# Editing a nanobody against cytochrome C

The target, cytochrome C from Sphingomonadales: MKKMLILAALVGLTASPAQAEHWDVIGTKLKDTCPIGKYMAIVKDFNQWGRSYGYTATILTPIQDQDQTMFWWIGKTENAAKFGAAWDAWRDGLSDPNSTPAKLQARFADCATNHSRSGYDAW

The starting nanobody: DVQLVESGGGLVQAGGSLGLSCAASGTIGKIYRVGWYRQAPGKQREMVATSSFAGVIIYADSAKGRFTISRDNAKNTVYLQMNSLKPEDTAVYYCNYQLELRFGVNEDYWGQGTQVTVSS

Predicted structure:
Amino acid sequence: MKKMLILAALVGLTASPAQAEHWDVIGTKLKDTCPIGKYMAIVKDFNQWGRSYGYTATILTPIQDQDQTMFWWIGKTENAAKFGAAWDAWRDGLSDPNSTPAKLQARFADCATNHSRSGYDAW
Amino acid sequence: DVQLVESGGGLVQAGGSLGLSCAASGTIGKIYRVGWYRQAPGKQREMVATSSFAGVIIYADSAKGRFTISRDNAKNTVYLQMNSLKPEDTAVYYCNYQLELRFGVNEDYWGQGTQVTVSS
Repeated sequence: MKKMLILAALVGLTASPAQAEHWDVIGTKLKDTCPIGKYMAIVKDFNQWGRSYGYTATILTPIQDQDQTMFWWIGKTENAAKFGAAWDAWRDGLSDPNSTPAKLQARFADCATNHSRSGYDAW
Repeated sequence: DVQLVESGGGLVQAGGSLGLSCAASGTIGKIYRVGWYRQAPGKQREMVATSSFAGVIIYADSAKGRFTISRDNAKNTVYLQMNSLKPEDTAVYYCNYQLELRFGVNEDYWGQGTQVTVSS
């Protein structure tokens, strides 16, 4: 048996230096007119848009929390640069009422109020 | 702080028209969304019409085709034109401004309300 391919496979597996995953964390409350199911439908449509930019939102609803009316939007990108690109695409889209970002923003605004927003490195 | 003043309410006969306005004053900052809500006696407050930052408009089904929301950003004023009014439109109408407090954080501000009464 000849061992001629092992070194090339190892070189192909060397990764770039690790970067912190970026977490975009938003504390959110639903408006009285917006049941959670309606909100989750908007999140689903947002995630279809965000996939093109490497941004994925996960929603944390409270099981045990000091405030059972607060839920958390956890937006993740591979790194801070990817978050910046996703944010630029979102912001730039908001200037056009026919854009996907503008339509999503209108639906979110009718449904929820954002009480806090923070960015984190996740290791 | 922000103050909102609604005007234009009153008594009107069924089939008539009425225009509401809401002027915002004080430290307005960025407007995230503006709109009109209403509350009839014994009922929960409901959305009537809203306009987002980008100008995306959403109407309640009960308002579509009869009501028109518009804005004058230079005057910080939002309007609701109500046509073909029905007795069921009788309510206190509230304007709402959702303003950016700081990056990524917003807050709702409400007017005192203006009575609209539609007689048959």

The site covered a target helix bearing Ala102, Gln105, Ala106, Ala109 and Asp110, the strand from Ala112 to Arg117, a loop around Lys31, and nearby Trp87 and Pro97. Both chains are numbered sequentially, without an antibody scheme.

All structures and outcomes came from computation, not from experiment. Each design edited the nanobody and was compared with the baseline, the best design up to that point.

## 1. Positions 52 and 53

The first design put alanine in place of Ser52, which rested on target Ala106, and leucine in place of Phe53, which grazed target Leu94 and Gln105. Predicted binding was much stronger, and both CDR2 edits entered the baseline.

Ala52 kept its contact, while Leu53 packed against target Gln105 and formed a backbone hydrogen bond to it. Binder Ala54 also reached target Ala102. The smaller side chains may together have let the loop settle against the helix.

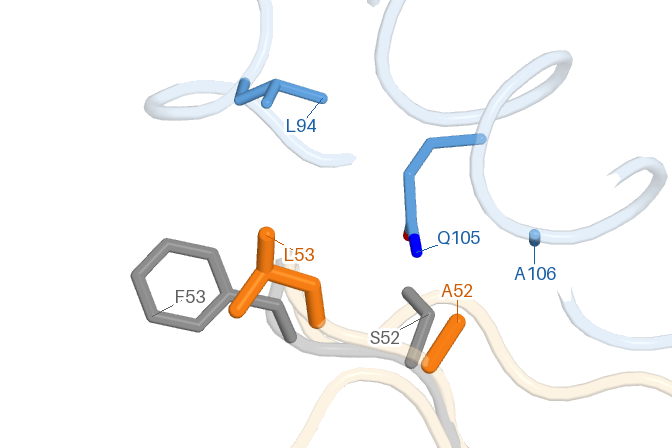
Leucine in place of Phe53 and alanine in place of Ser52 (old side chains gray, new orange), with target Leu94, Gln105 and Ala106 (blue). The close-ups each come from a single predicted structure, whose polar contacts are dashed; only those that persist from model to model count as bonds in the text.

## 2. Positions 53 and 58

Next came aspartate in place of Leu53, the partner of target Gln105, and leucine in place of Ile58, which touched target Ala106. Predicted binding weakened, so the baseline stood.

Leu58 still met target Ala106, but Asp53 hardly reached target Gln105. The lost hydrogen bond and the cost of shielding a charge from water were plausible causes.

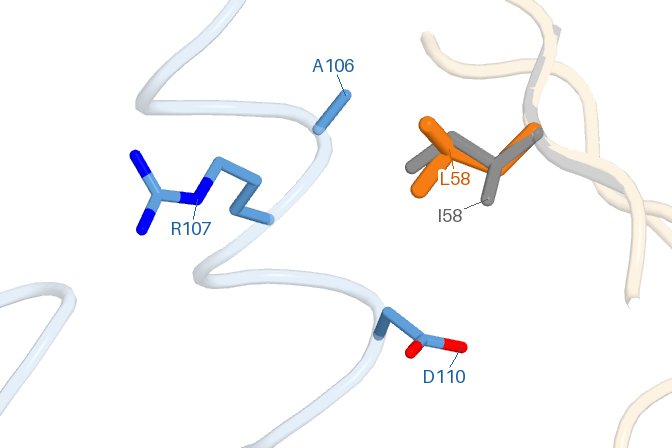
Leucine in place of Ile58, with target Ala106, Arg107 and Asp110.

## 3. Positions 32 and 105

This design had phenylalanine in place of Tyr32 in CDR1, whose backbone bonded to target Gln105, and arginine in place of Val105 in CDR3, which lay against target His115 and Ser116. Predicted binding was much weaker, and neither edit was kept.

Phe32 retained the bond and added packing, but Arg105 touched only target His115, and binder Phe103 lost target Trp87. The long arginine may have disturbed CDR3.

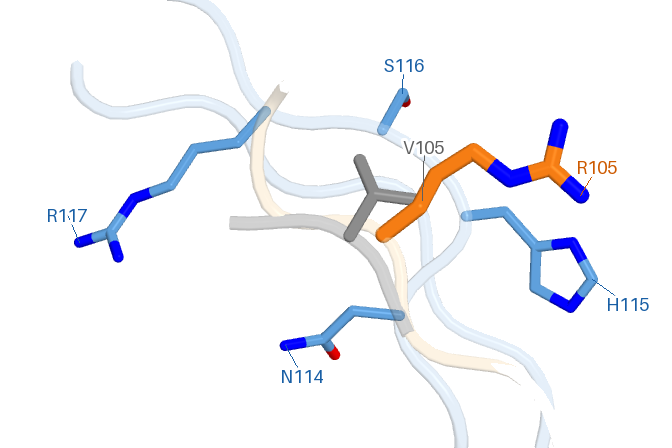
Arginine in place of Val105, with target Asn114 through Arg117.

## 4. Positions 98 and 106

CDR3 received asparagine in place of Gln98 and tyrosine in place of Asn106. Gln98 had touched target Ala109 and hydrogen-bonded to target Lys31 and Ala112, while Asn106 had bonded twice to target Asn114. The pair was discarded for much weaker predicted binding.

Both new residues bonded to target Thr113, but Asn98 lost the glutamine's contacts, and Tyr106 held target Asn114 only backbone to backbone. The new bonds apparently could not compensate.

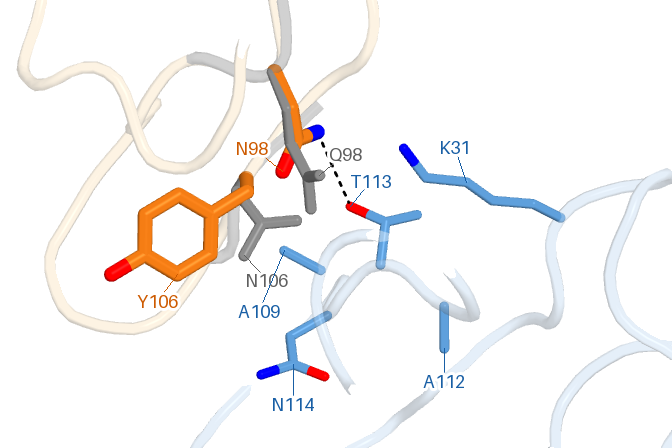
Tyrosine in place of Asn106 and asparagine in place of Gln98, with target Lys31, Ala109, Thr113 and Asn114.

## 5. Positions 33 and 53

The edits were asparagine in place of Arg33 in CDR1 and proline in place of Leu53. Arg33 had contacted target Ala109 and Asp110, close to the similarly charged target Lys31, and Leu53 had engaged target Gln105. Binding was predicted to be weaker, leaving the baseline unchanged.

Asn33 touched only target Ala109, and Pro53 made no lasting contact. Proline restricts the backbone and lacks an amide hydrogen, which may have unsettled CDR2.

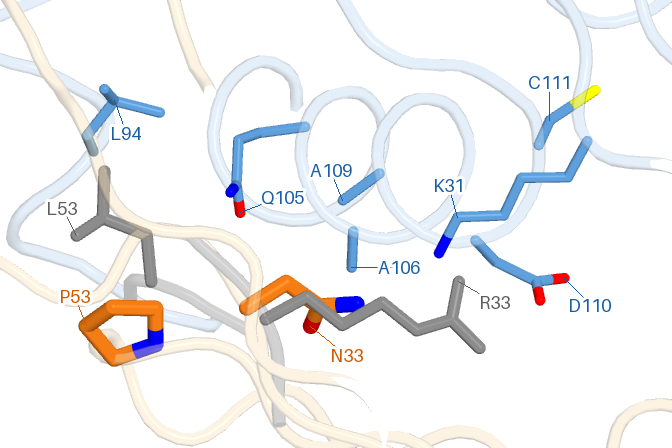
Asparagine in place of Arg33 and proline in place of Leu53, with target Lys31, Gln105, Ala109 and Asp110.

## 6. Positions 32 and 108

Histidine went in place of Tyr32, with its backbone bond to target Gln105, and phenylalanine in place of Asp108, the CDR3 residue salt-bridged to target Lys31. Much weaker predicted binding ruled the pair out.

The nanobody could not be placed reliably, so its contacts were unknown. Phenylalanine cannot form a salt bridge, which offered one likely explanation.

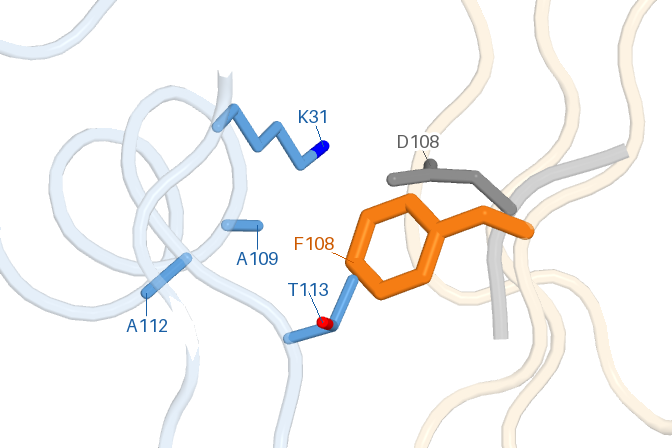
Phenylalanine in place of Asp108, overlaid on the baseline pose, with target Lys31 and Thr113.

## 7. Positions 103 and 106

This design carried methionine in place of Phe103, which leaned on target Trp87, and threonine in place of Asn106, which bonded to target Asn114. Predicted binding came out weaker, and the baseline stayed.

Met103 still reached the tryptophan, while Thr106 kept only the bond between backbones. Threonine was perhaps too short to replace the asparagine amide, and methionine may have matched the aromatic surface less well.

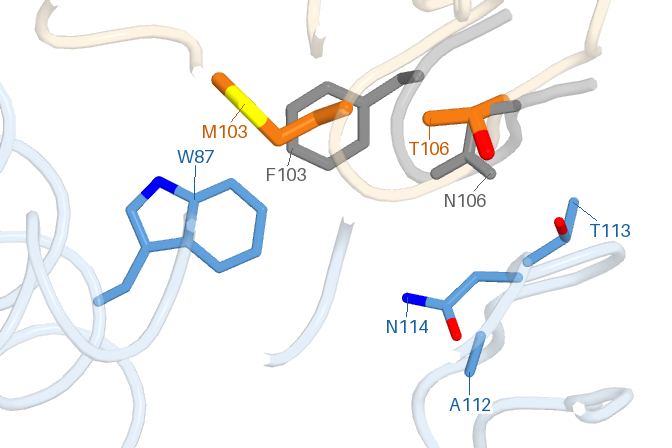
Threonine in place of Asn106 and methionine in place of Phe103, with target Trp87 and Asn114.

## 8. Positions 103 and 105

Leucine in place of Phe103 accompanied lysine in place of Val105. The old pair had covered target Trp87, His115 and Ser116. With predicted binding weaker, both edits were dropped.

Leu103 found no stable partner, and Lys105 lost target Ser116, as arginine had. This patch seemed to suit an aromatic ring and a compact hydrophobic neighbor.

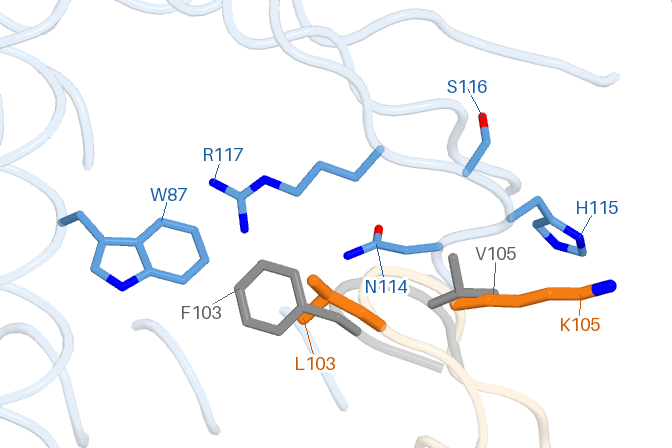
Lysine in place of Val105 and leucine in place of Phe103, with target Trp87, His115 and Ser116.

## 9. Positions 104 and 108

Asparagine was tried in place of Gly104, which brushed target Asn114 and Arg117, with arginine in place of Asp108, the partner of target Lys31. Predicted binding became much weaker, and neither was retained.

No dependable model of the complex emerged. Arginine would be expected to repel the lysine that aspartate attracted, though losing glycine's flexibility could also have mattered.

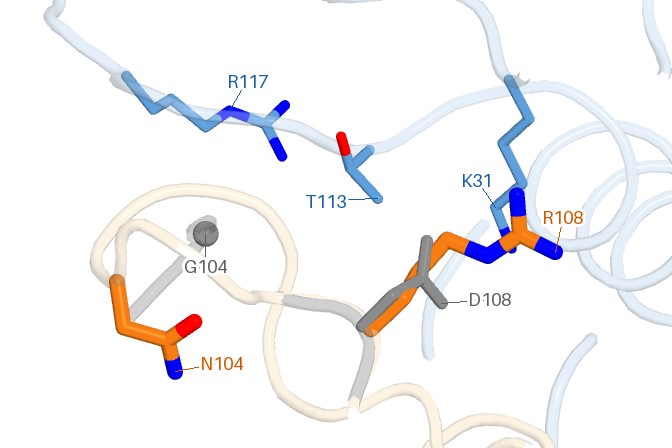
Arginine in place of Asp108 and asparagine in place of Gly104, overlaid on the baseline pose, with target Lys31, Thr113 and Arg117.

## 10. Positions 33 and 98

Leucine went in place of both Arg33 and Gln98. Each had touched target Ala109 and bonded to the target backbone, with the arginine near target Lys31 and the glutamine bonded to it. Predicted binding was stronger, making this the new baseline.

Both leucines packed against target Ala109, and Leu33 also against target Asp110. In the binder framework, Arg45 gained contact with target Thr33 and Met47 with target Asp110, although Leu53 stopped packing on target Gln105. Hydrophobic packing and relief from charge repulsion probably outweighed the lost hydrogen bonds.

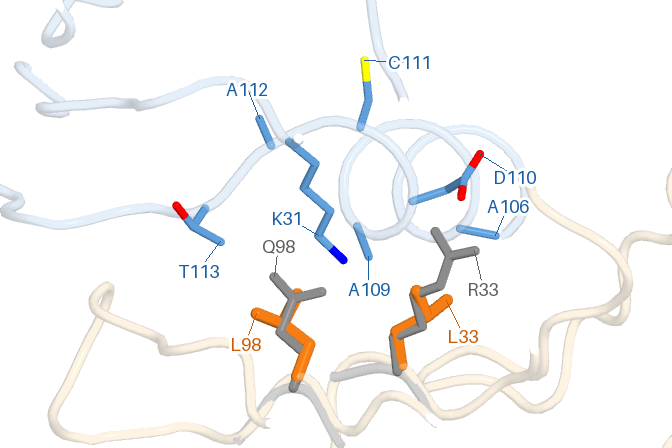
Leucines in place of Arg33 and Gln98, with target Lys31, Ala109 and Asp110.

## 11. Positions 33 and 104

The next design had valine in place of Leu33, which covered target Ala109 and Asp110, and serine in place of Gly104, which skimmed the target strand. It was set aside because predicted binding was much weaker.

The nanobody shifted, Val33 reached only target Ala109, and binder Tyr37, Arg45 and Met47 lost contacts. Either valine's shorter reach or a stiffer CDR3 could have caused the move.

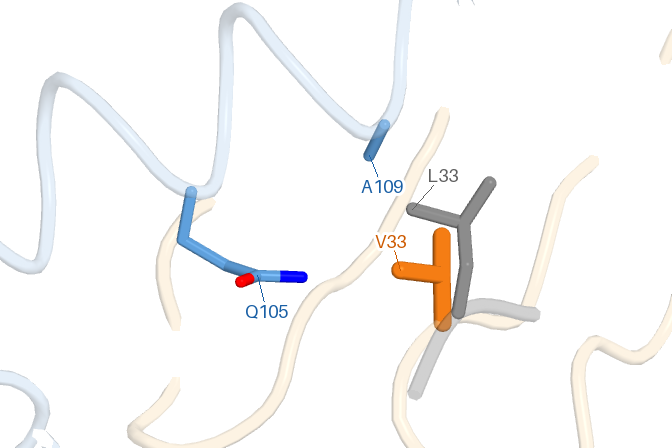
Valine in place of Leu33, with the baseline overlaid on the new pose beside target Gln105 and Ala109.

## 12. Positions 32 and 96

Leucine stood in place of Tyr32, whose backbone bonded to target Gln105, and alanine in place of Asn96 in CDR3, which scarcely met target Lys31. Predicted binding strengthened, and both edits joined the baseline.

Leu32 preserved the backbone bond, Ala96 had no persistent contact, and binder Asn106 gained packing on target Thr113. These small differences did not clearly explain the gain.

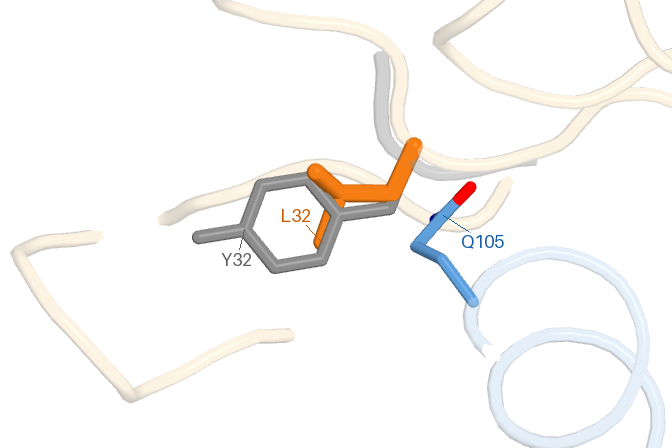
Leucine in place of Tyr32, with target Gln105.

## 13. Positions 32 and 98

Lysine was put in place of both Leu32, bonded to target Gln105, and Leu98, seated on target Ala109. The result was much weaker predicted binding, and the baseline held.

The nanobody moved, and neither lysine kept a steady contact. A positive charge at position 98 probably suited neither the target's alanine nor its nearby Lys31.

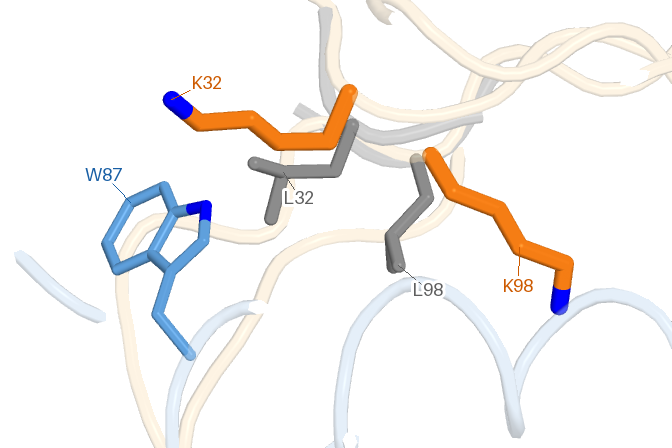
Lysines in place of Leu98 and Leu32, with the baseline overlaid on the new pose and target Trp87 shown.

## 14. Positions 33 and 104

This design used phenylalanine in place of both Leu33, which lay on target Ala109 and Asp110, and Gly104, which lightly touched the target strand. Predicted binding was far weaker, so neither carried forward.

Phe33 kept both contacts and Phe104 met target Arg117, but binder Val105 lost target Ser116. The contacts hardly explained so large a drop, though the rings may have caused crowding.

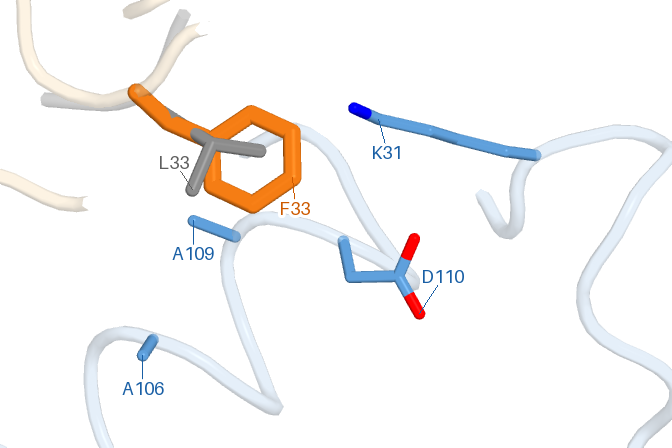
Phenylalanine in place of Leu33, with target Lys31, Ala106, Ala109 and Asp110.

## 15. Positions 33 and 106

Lysine in place of Leu33, again at target Ala109 and Asp110, came with alanine in place of Asn106, which engaged target Thr113 and Asn114. Predicted binding weakened greatly, and the baseline remained.

Lys33 brought a positive charge back near target Lys31 and did not pack on target Asp110. Ala106 kept only its backbone bond. Repulsion and the missing amide probably both contributed.

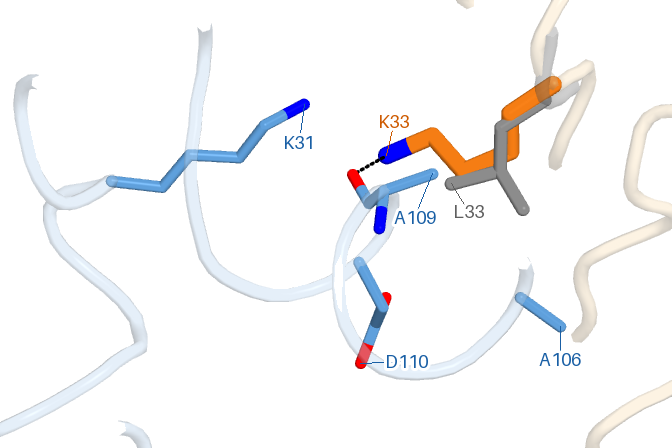
Lysine in place of Leu33, with target Lys31, Ala109 and Asp110.

## 16. Positions 104 and 108

The edits were threonine in place of Gly104, at the fringe of the target strand, and tyrosine in place of Asp108, paired with target Lys31. Predicted binding was much weaker, and both were rejected.

The binding orientation was uncertain. Removing the salt bridge and putting a branched residue into the loop were both plausible causes.

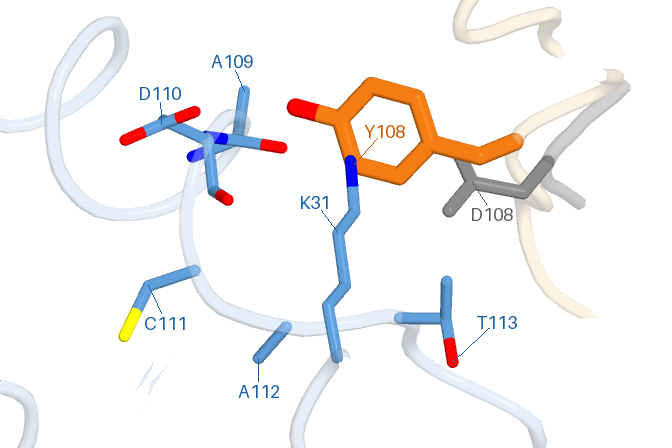
Tyrosine in place of Asp108, overlaid on the baseline pose, with target Lys31 and Ala109 through Thr113.

## 17. Positions 33 and 98

Aspartate in place of Leu33 and isoleucine in place of Leu98 altered both residues covering target Ala109. This design, with far weaker predicted binding, was not adopted.

Its contacts could not be modelled with confidence. Aspartate may have been repelled by target Asp110, and isoleucine's earlier branch may have fitted poorly.

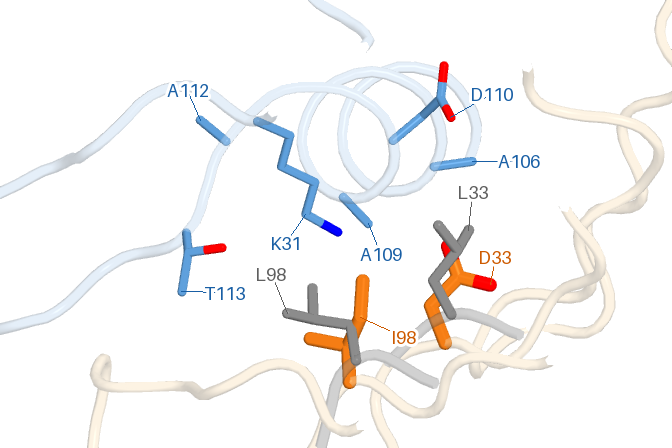
Aspartate in place of Leu33 and isoleucine in place of Leu98, with target Lys31, Ala109 and Asp110.

## 18. Positions 50 and 108

Alanine went in place of Thr50 in CDR2, which grazed target Asp110, and leucine in place of Asp108, salt-bridged to target Lys31. Predicted binding was much weaker, and the baseline was kept.

Again no reliable arrangement was found. Leucine resembles aspartate in shape but lacks its charge, pointing to the salt bridge, although the second edit could not be excluded.

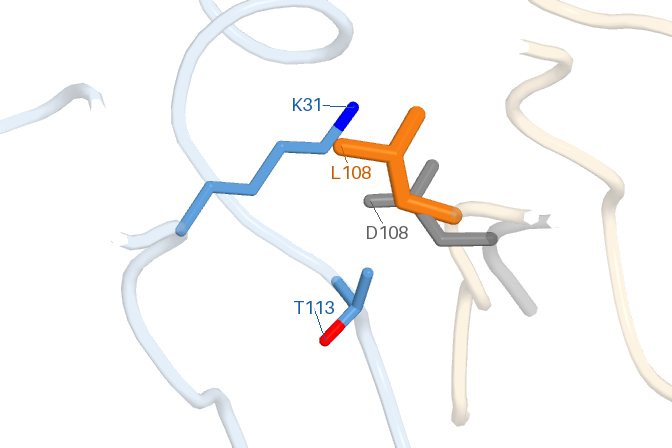
Leucine in place of Asp108, overlaid on the baseline pose, with target Lys31 and Thr113.

## What the predictions favored

Design 12 was the best overall: DVQLVESGGGLVQAGGSLGLSCAASGTIGKILLVGWYRQAPGKQREMVATSALAGVIIYADSAKGRFTISRDNAKNTVYLQMNSLKPEDTAVYYCAYLLELRFGVNEDYWGQGTQVTVSS

It carried Leu32, Leu33, Ala52, Leu53, Ala96 and Leu98. Its interface was modelled confidently, and its predicted binding was much stronger than the starting nanobody's.

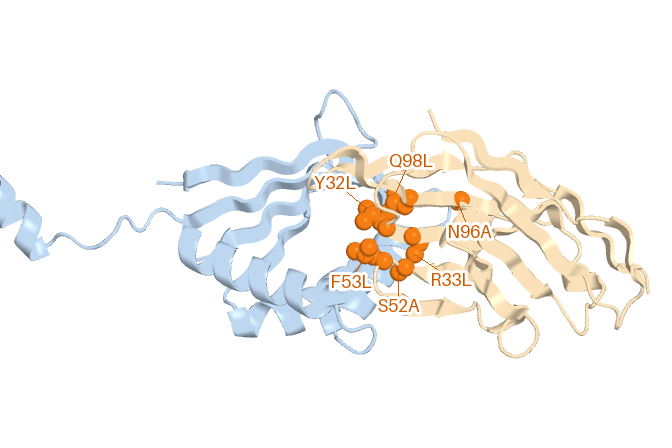
The final complex, with the target pale blue, the binder pale orange and side chains that differ from the start as orange spheres.

Because edits came in pairs, preferences at single positions remained inferences. Against the target's alanine-rich helix, the predictions favored aliphatic side chains: binder Leu33 and Leu98 over target Ala109, and binder Ala52, Val56 and Ile58 around target Ala106. Binder position 32 held target Gln105 through its backbone, while framework Tyr37 bonded to target Asp110 and framework Arg45 paired with target Asp32.

In CDR3, they favored aromatic Phe103 on target Trp87, flexible Gly104, compact Val105 on target His115 and Ser116, the Asn106 amide at target Asn114, and acidic Asp108 opposite target Lys31. They disfavored designs that put charge at binder positions 33, 53, 98 or 105, changed the size of Leu33, or gave up Gly104, Asn106 or Asp108.